Designing a minibinder against a CopG family transcriptional regulator

The target, a CopG family regulator from Actinomycetes: MVEQKKPGHRDRGRRRQLMSRVPDDQYAVYEAEAHKLGIPIGSYATMELAKLHKLPIPQYILDELKRAKERREAEAREAARDQIAGLDSLEGGRPLARSA

The starting binder, 73 residues long: SYVNILIYFDGDDITTYIPREDKNGKKTFIIEDVIDGETTIETYDITSEQMEEIVAKMEAAFENGEDFAYDFN

Co-folded model of the target and the binder:
């Protein structure tokens, strides 16, 4: 018996909430910084608030940062493989080993 | 000239709702989820009427301490 869970709720009826109203020009800056890091803007904002108050960065954000870094590295390996595969059309190349 | 950002926390699960208008006047509604360690981002192009409805519902949900919900139909 597997149930599809709806996002967001457990059994308490209400989730903790935070709402912020951000000027458009300031939002654009935060959006760009979050994009550079490869994480959601909500995670970016939470991380920066933690830093401001000298609190630990939540683990889920550290995990997001790690996955974003791994994605960038995987993309770089794919680009390098595409270059090597182009040379391989001359039947001289060897595939590179990949790490898991 | 403001963007409303509404964040819900449920243990390690996070949902963020962002109704946004860029400098070209394009309106979008962004939903960012981190659920069970998995991140997803959905982006919906929305009309001005949808934008006003979404913002009003977000403000009401926040004031009343209730969950926000919006159906794209």
């Amino acid at each position: 018996m597997v149930e599809q869970k709806k996002p967001g709720h457990r059994d308490r009826g209400r989730r903790r909430q935070l709402m912020s109203r951000v000027p458009d020009d300031q939002y654009a800056v935060y959006e760009a910084e979050a994009h550079k890091l490869g994480i959601p803007i909500g995670s970016y904002a939470t991380m920066e608030l933690a830093k401001l108050h000298k609190l630990p960065i939540p683990q889920y954000i550290l995990d997001e940062l790690k996955r974003a870094k791994e994605r960038r590295e995987a993309e770089a390996r794919e680009a390098a493989r595409d270059q090597i595969a182009g040379l391989d059309s001359l039947e001289g190349g060897r595939p590179l080993a990949r790490s898991a | 000239s403001y963007v409303n950002i509404l964040i819900y926390f449920d243990g390690d699960d996070i949902t963020t709702y962002i109704p946004r208008e860029d400098k070209n006047g394009k309106k979008t509604f962004i939903i960012e989820d981190v659920i069970d360690g998995e991140t997803t981002i959905e982006t919906y192009d929305i009309t001005s009427e949808q934008m006003e409805e979404i913002v009003a519902k977000m403000e009401a949900a926040f004031e009343n301490g209730e969950d926000f919900a919006y159906d794209f139909n």

The site on the target comprises a strand from R16 to P23, the loop before it, and helical surfaces around Y27, I41 to T46, and Y60 to E64. Every structure and every effect on binding described here is a computer prediction, with nothing measured. Replacements are always in the binder, and each mutant is built from and compared with the reference, the best design so far. The starting binder has no reliably predicted position on the target.

The first mutant, S1G, Y8F and I14Q, ranks far better and becomes the reference. A defined complex now appears. At the binder's N-terminus, G1 makes a backbone hydrogen bond with target D24, while F8 in the first strand rests against target R15 and Q17. Q14, in the second strand, hydrogen-bonds to the target's G42 backbone and to T46 and Y60. An amide can do that and isoleucine cannot, though the three replacements share the credit.

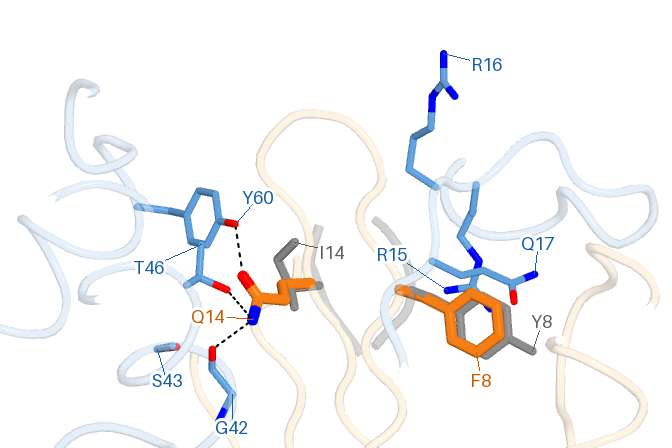
I14Q and Y8F near target R15, Q17, G42, T46 and Y60, with old side chains gray, new ones orange and target residues blue. Each close-up shows one of several predicted models, with close polar atoms joined by dashes; some don't hold up in repeat predictions, and the text doesn't count them.

I18W with E59Q and G65N is predicted to weaken binding greatly, and the pose becomes uncertain. In the reference, binder I18 lies against target Y27 and I41, where tryptophan may be too bulky. E59Q also removes the helix's charge that paired with target R21, whereas G65 had little contact to lose.

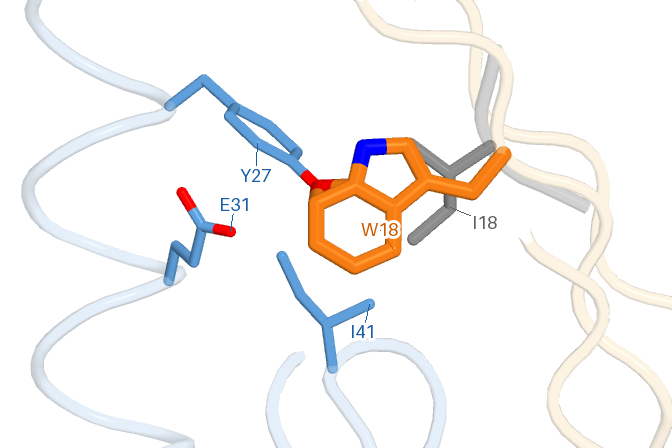
I18W beside target Y27, E31 and I41.

Combining N4Y, E32I and D67Q gives a mutant that comes out far behind in the prediction, with no dependable complex. Binder E32, in the third strand, hydrogen-bonds to the backbone of target I41 and G42, which an isoleucine side chain cannot do. D67Q neutralizes a loop residue that forms a salt bridge with target R15, and N4Y puts a ring where a small amide meets target M19.

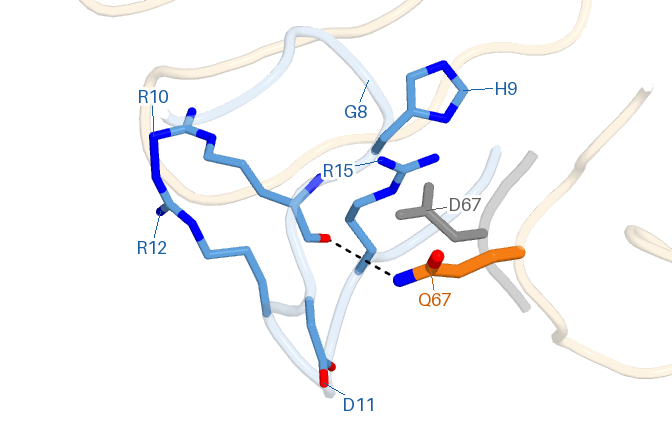
D67Q with target D11, R12 and R15.

The set F8Y, I41L and E66T underperforms in silico. Binder Y8 keeps the ring's packing and adds a hydrogen bond to target Q17, and T66 retains a backbone bond to that same residue. In the fourth strand, however, L41 loses isoleucine's contact with target P40, and binder T39 stops packing on target E64. Looser packing there may outweigh the added bond.

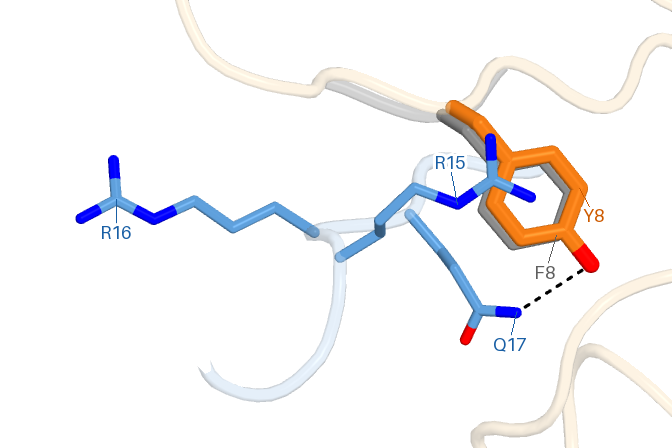
F8Y next to target R15, R16 and Q17.

Together, N4W, T16H and T39H are predicted to be very harmful, leaving the binder's placement unresolved. Each puts a ring in place of a compact interface side chain: N4 on target M19, T16 on target G42, and T39 on target P40 and E64, with hydrogen bonds to target E64 and R67. Crowding is a plausible cause.

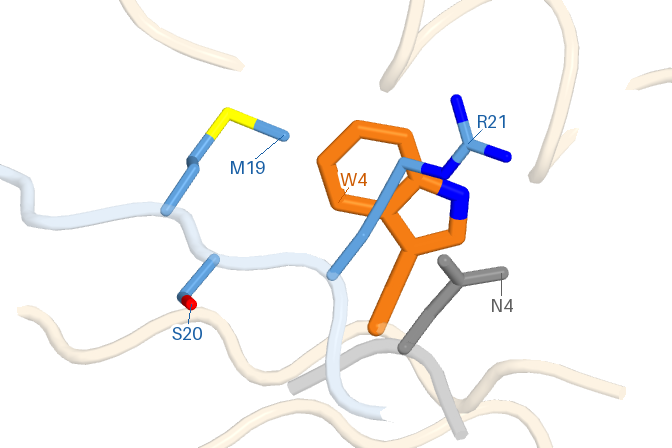
N4W alongside target M19, S20 and R21.

With D13N, G65D and F72L, the mutant comes out ahead in the prediction and takes over as the reference. Binder G65 only grazed the target, but D65 forms a salt bridge with target R14 and a hydrogen bond with Q17, a sensible match for this arginine-rich stretch. Positions 13 and 72 make no lasting contact before or after, though they could act through the fold. Elsewhere, binder M58 gains packing on target M19, while binder Y2 loses a backbone bond to target D24 and binder I7 its packing on target L18.

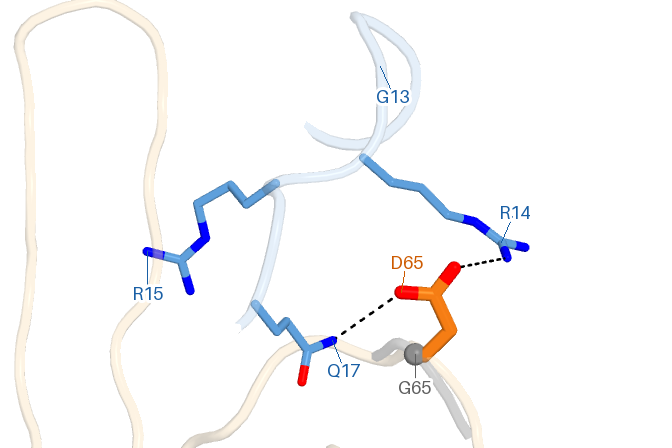
G65D near target G13, R14, R15 and Q17.

The mutant carrying N4D, Q14M and R20Y ranks far worse. Binder M14 packs on target G42, S43 and Y60 but gives up glutamine's hydrogen bonds. Binder Y20 still touches target Y27 but cannot keep arginine's salt bridge with target E31. A new salt bridge from binder D4 to target R21 apparently does not make up for these losses.

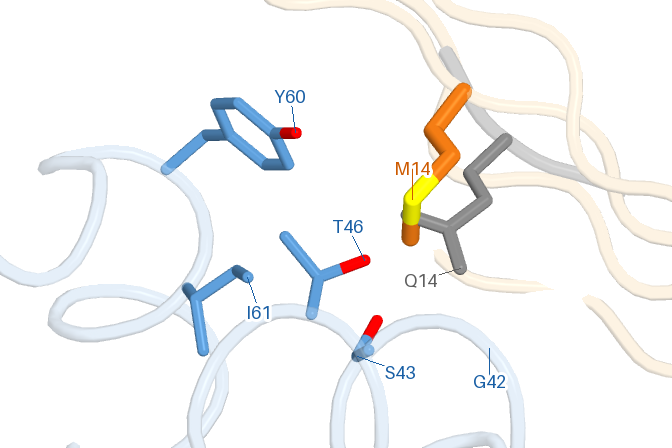
Q14M among target G42, S43, T46, Y60 and I61.

D12F, Q14S and F62L are predicted to weaken binding severely, and no trustworthy pose remains. Serine is polar but probably too short to span the partners of binder Q14. F62L shrinks a helix residue that covers target Q17, L18 and M19, and D12F puts a greasy ring in a loop that just skims target Y60.

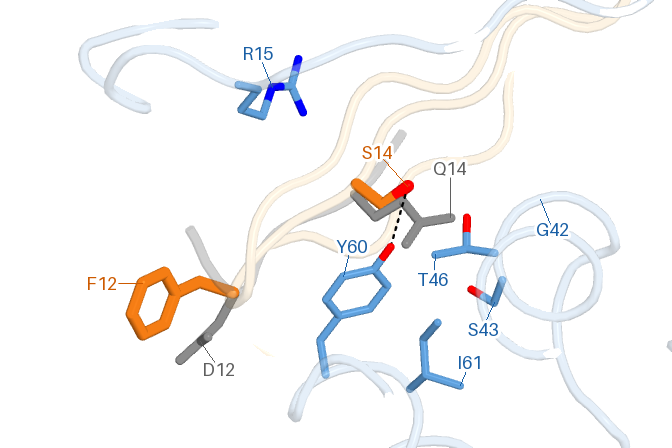
Q14S and D12F with target R15, G42, T46 and Y60.

Changing G1A, E32A and F62L also leaves the mutant far behind in the prediction, without a settled complex. Alanine should still permit the backbone bond to target D24. The likelier problems are the loss of binder E32's carboxylate and of the F62 ring, and this mutant cannot separate them.

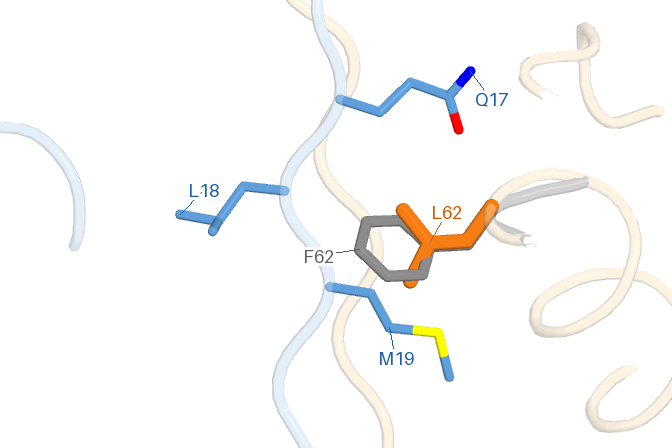
F62L facing target Q17, L18 and M19.

A mutant with F8S, I30Y and E32F underperforms badly in silico. Binder S8 only brushes the target strand that phenylalanine packed against. F32 keeps contact with target P40 but loses the hydrogen bonds to the target's I41 and G42 backbone, and Y30 finds no steady partner. Binder Q14 shifts its backbone partner from target G42 to S43, and binder I18 and T39 lose packing, suggesting that the whole patch moves.

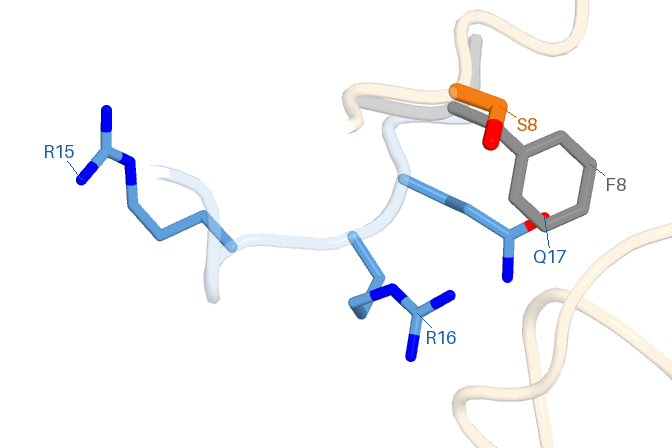
F8S beside target R15, R16 and Q17.

The trio G1N, Y2D and D65K is predicted to be harmless, ranking about level, so the reference stays. Binder N1 keeps the backbone bond to target D24, and D2 still packs on target R21 and V22, though not P23. K65 loses the salt bridge with target R14 and the hydrogen bond with Q17. Those bonds therefore look dispensable, unless new links from binder R20 to target D24 and from binder T39 to target R67 compensate.

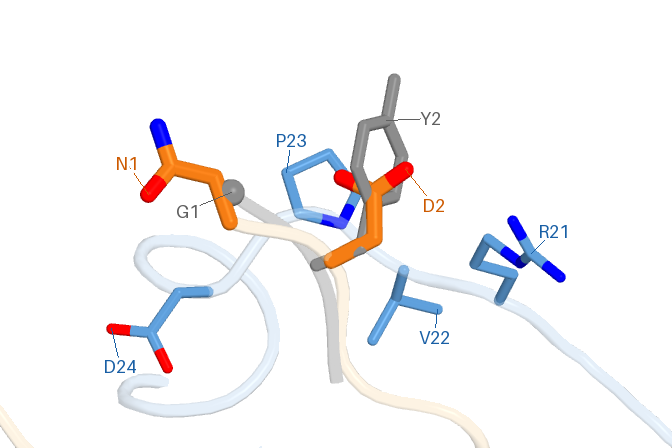
Y2D and G1N along target R21, V22, P23 and D24.

V3M, T39Q and D67Y rank far worse, with the binding geometry now uncertain. Binder V3 pairs its backbone with target V22 and packs on Y27, a spot that may suit a short, strand-favoring residue better than methionine. The mutant also lengthens the side chain against target P40 and E64 and removes the charge facing target R15.

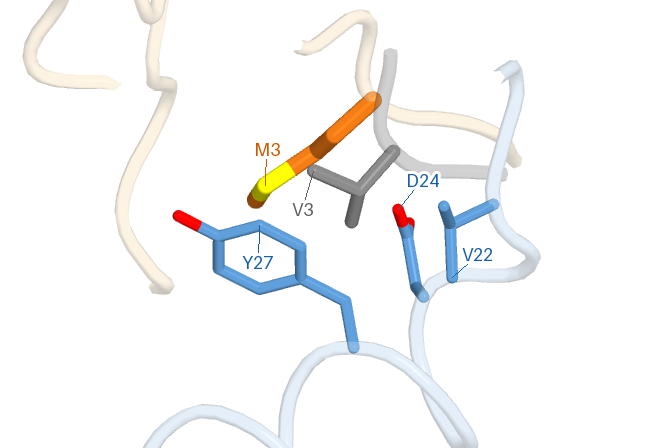
V3M near target V22, D24 and Y27.

For Y2D, Q14I and I41V, the prediction is much weaker binding and no clear placement. Y2D was tolerated in other company, so suspicion falls on the remaining two. Q14I restores the starting residue, which cannot hydrogen-bond through its side chain, and I41V trims the binder's contact with target P40.

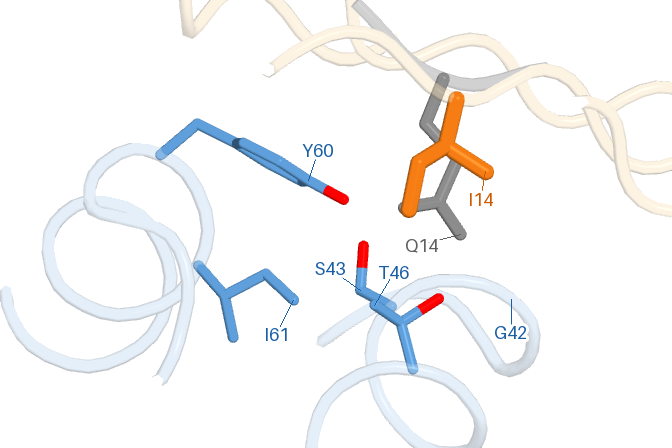
Q14I amid target G42, S43, T46, Y60 and I61.

Introducing I5V, V34N and A61Y is predicted to be strongly harmful. Binder V5 keeps its backbone bond with target S20 and its packing on Y27, and position 61 remains peripheral. N34 trades valine's packing on target Y60 for hydrogen bonds to the Y60 backbone and E64. Meanwhile, binder F62 loses contact with target Q17 and L18, and binder D65 its salt bridge, perhaps because the larger Y61 displaces the end of the helix.

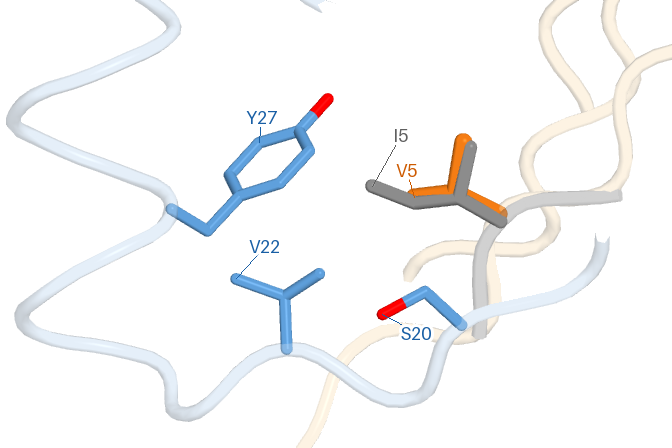
I5V with target S20, V22 and Y27.

N4M, F8Y and E32Q come out well behind in the prediction, a large drop. Binder M4 still packs on target M19, and Y8 again adds a bond to target Q17. Q32 keeps the hydrogen bond to the target's I41 backbone but loses the one to G42, and binder Q14 and I18 also lose contacts with those residues. A carboxylate probably suits these backbone NH groups at the start of a helix better than a neutral amide does.

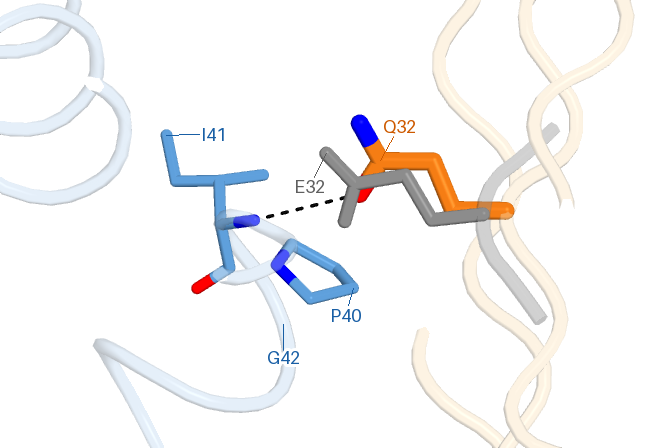
E32Q against target P40, I41 and G42.

The mutant with Q14L, I30M and V34W ranks far worse and cannot be placed with confidence. Leucine offers no hydrogen bonds to target G42, T46 or Y60, and tryptophan may overfill the space binder V34 occupies against target Y60 and E64. Binder I30 had only marginal contact with target Y27.

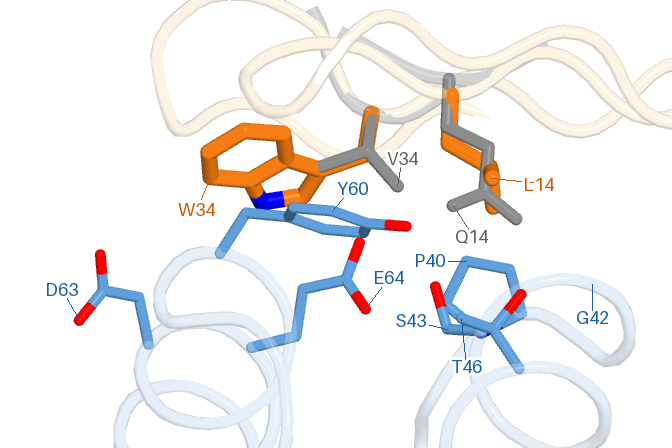
Q14L and V34W around target P40, G42, T46, Y60 and E64.

T16K, I30S and E32K underperform by a wide margin in silico, again without a reliable pose. Both lysines would bring long, positive side chains to the target's P40 to G42 segment, where binder T16 packs and E32 accepts hydrogen bonds. I30S may also destabilize the binder's sheet.

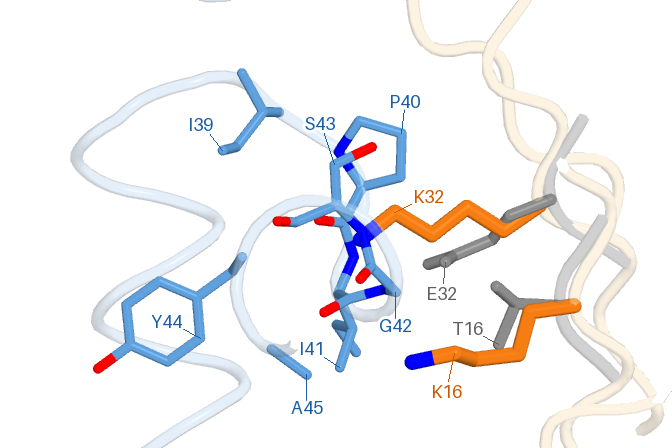
E32K and T16K, overlaid on the reference's pose, near target P40, I41, G42 and S43.

The best design overall carries S1G, Y8F, D13N, I14Q, G65D and F72L. It ranks far better than the start, and its interface is predicted with confidence.

Its sequence: GYVNILIFFDGDNQTTYIPREDKNGKKTFIIEDVIDGETTIETYDITSEQMEEIVAKMEAAFENDEDFAYDLN

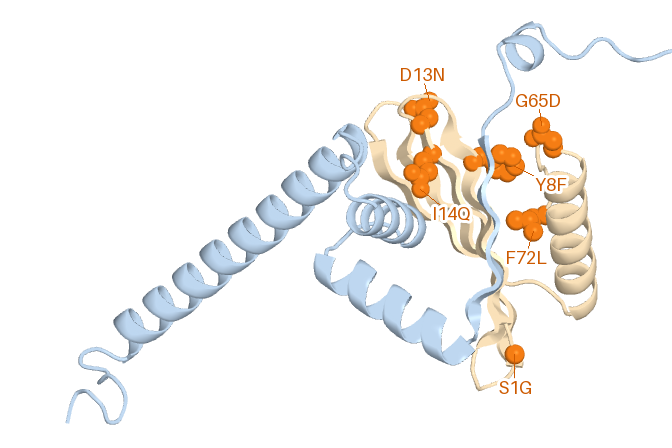
The final complex, with the target pale blue, the binder pale orange and side chains that differ from the start as orange spheres.

The predictions favor a binder whose first strand pairs with the target's strand, using backbone bonds from binder V3, I5, I7 and F9 to target V22, S20, L18 and R16. Compact hydrophobic residues at binder positions 3, 5 and 18 pack on target Y27, and phenylalanines at 8 and 62 cover the target strand around Q17. Around target P40 to G42 and Y60, the favored arrangement is glutamine at binder position 14 and glutamate at 32 for hydrogen bonding, with T16, V34, T39 and I41 for close packing. Binder R20 and D67 supply opposite charges to target E31 and R15. Binder positions 1, 2 and 65 look more forgiving.

The predictions disfavor nonpolar or shortened side chains at binder position 14, loss of the carboxylate at 32, and added bulk at 16, 18, 34 or 39. Every mutant replacing binder N4 also ranks far worse, and extra polar contacts do not by themselves mean a better rank. Since all replacements come in groups, these position-by-position preferences remain inferences.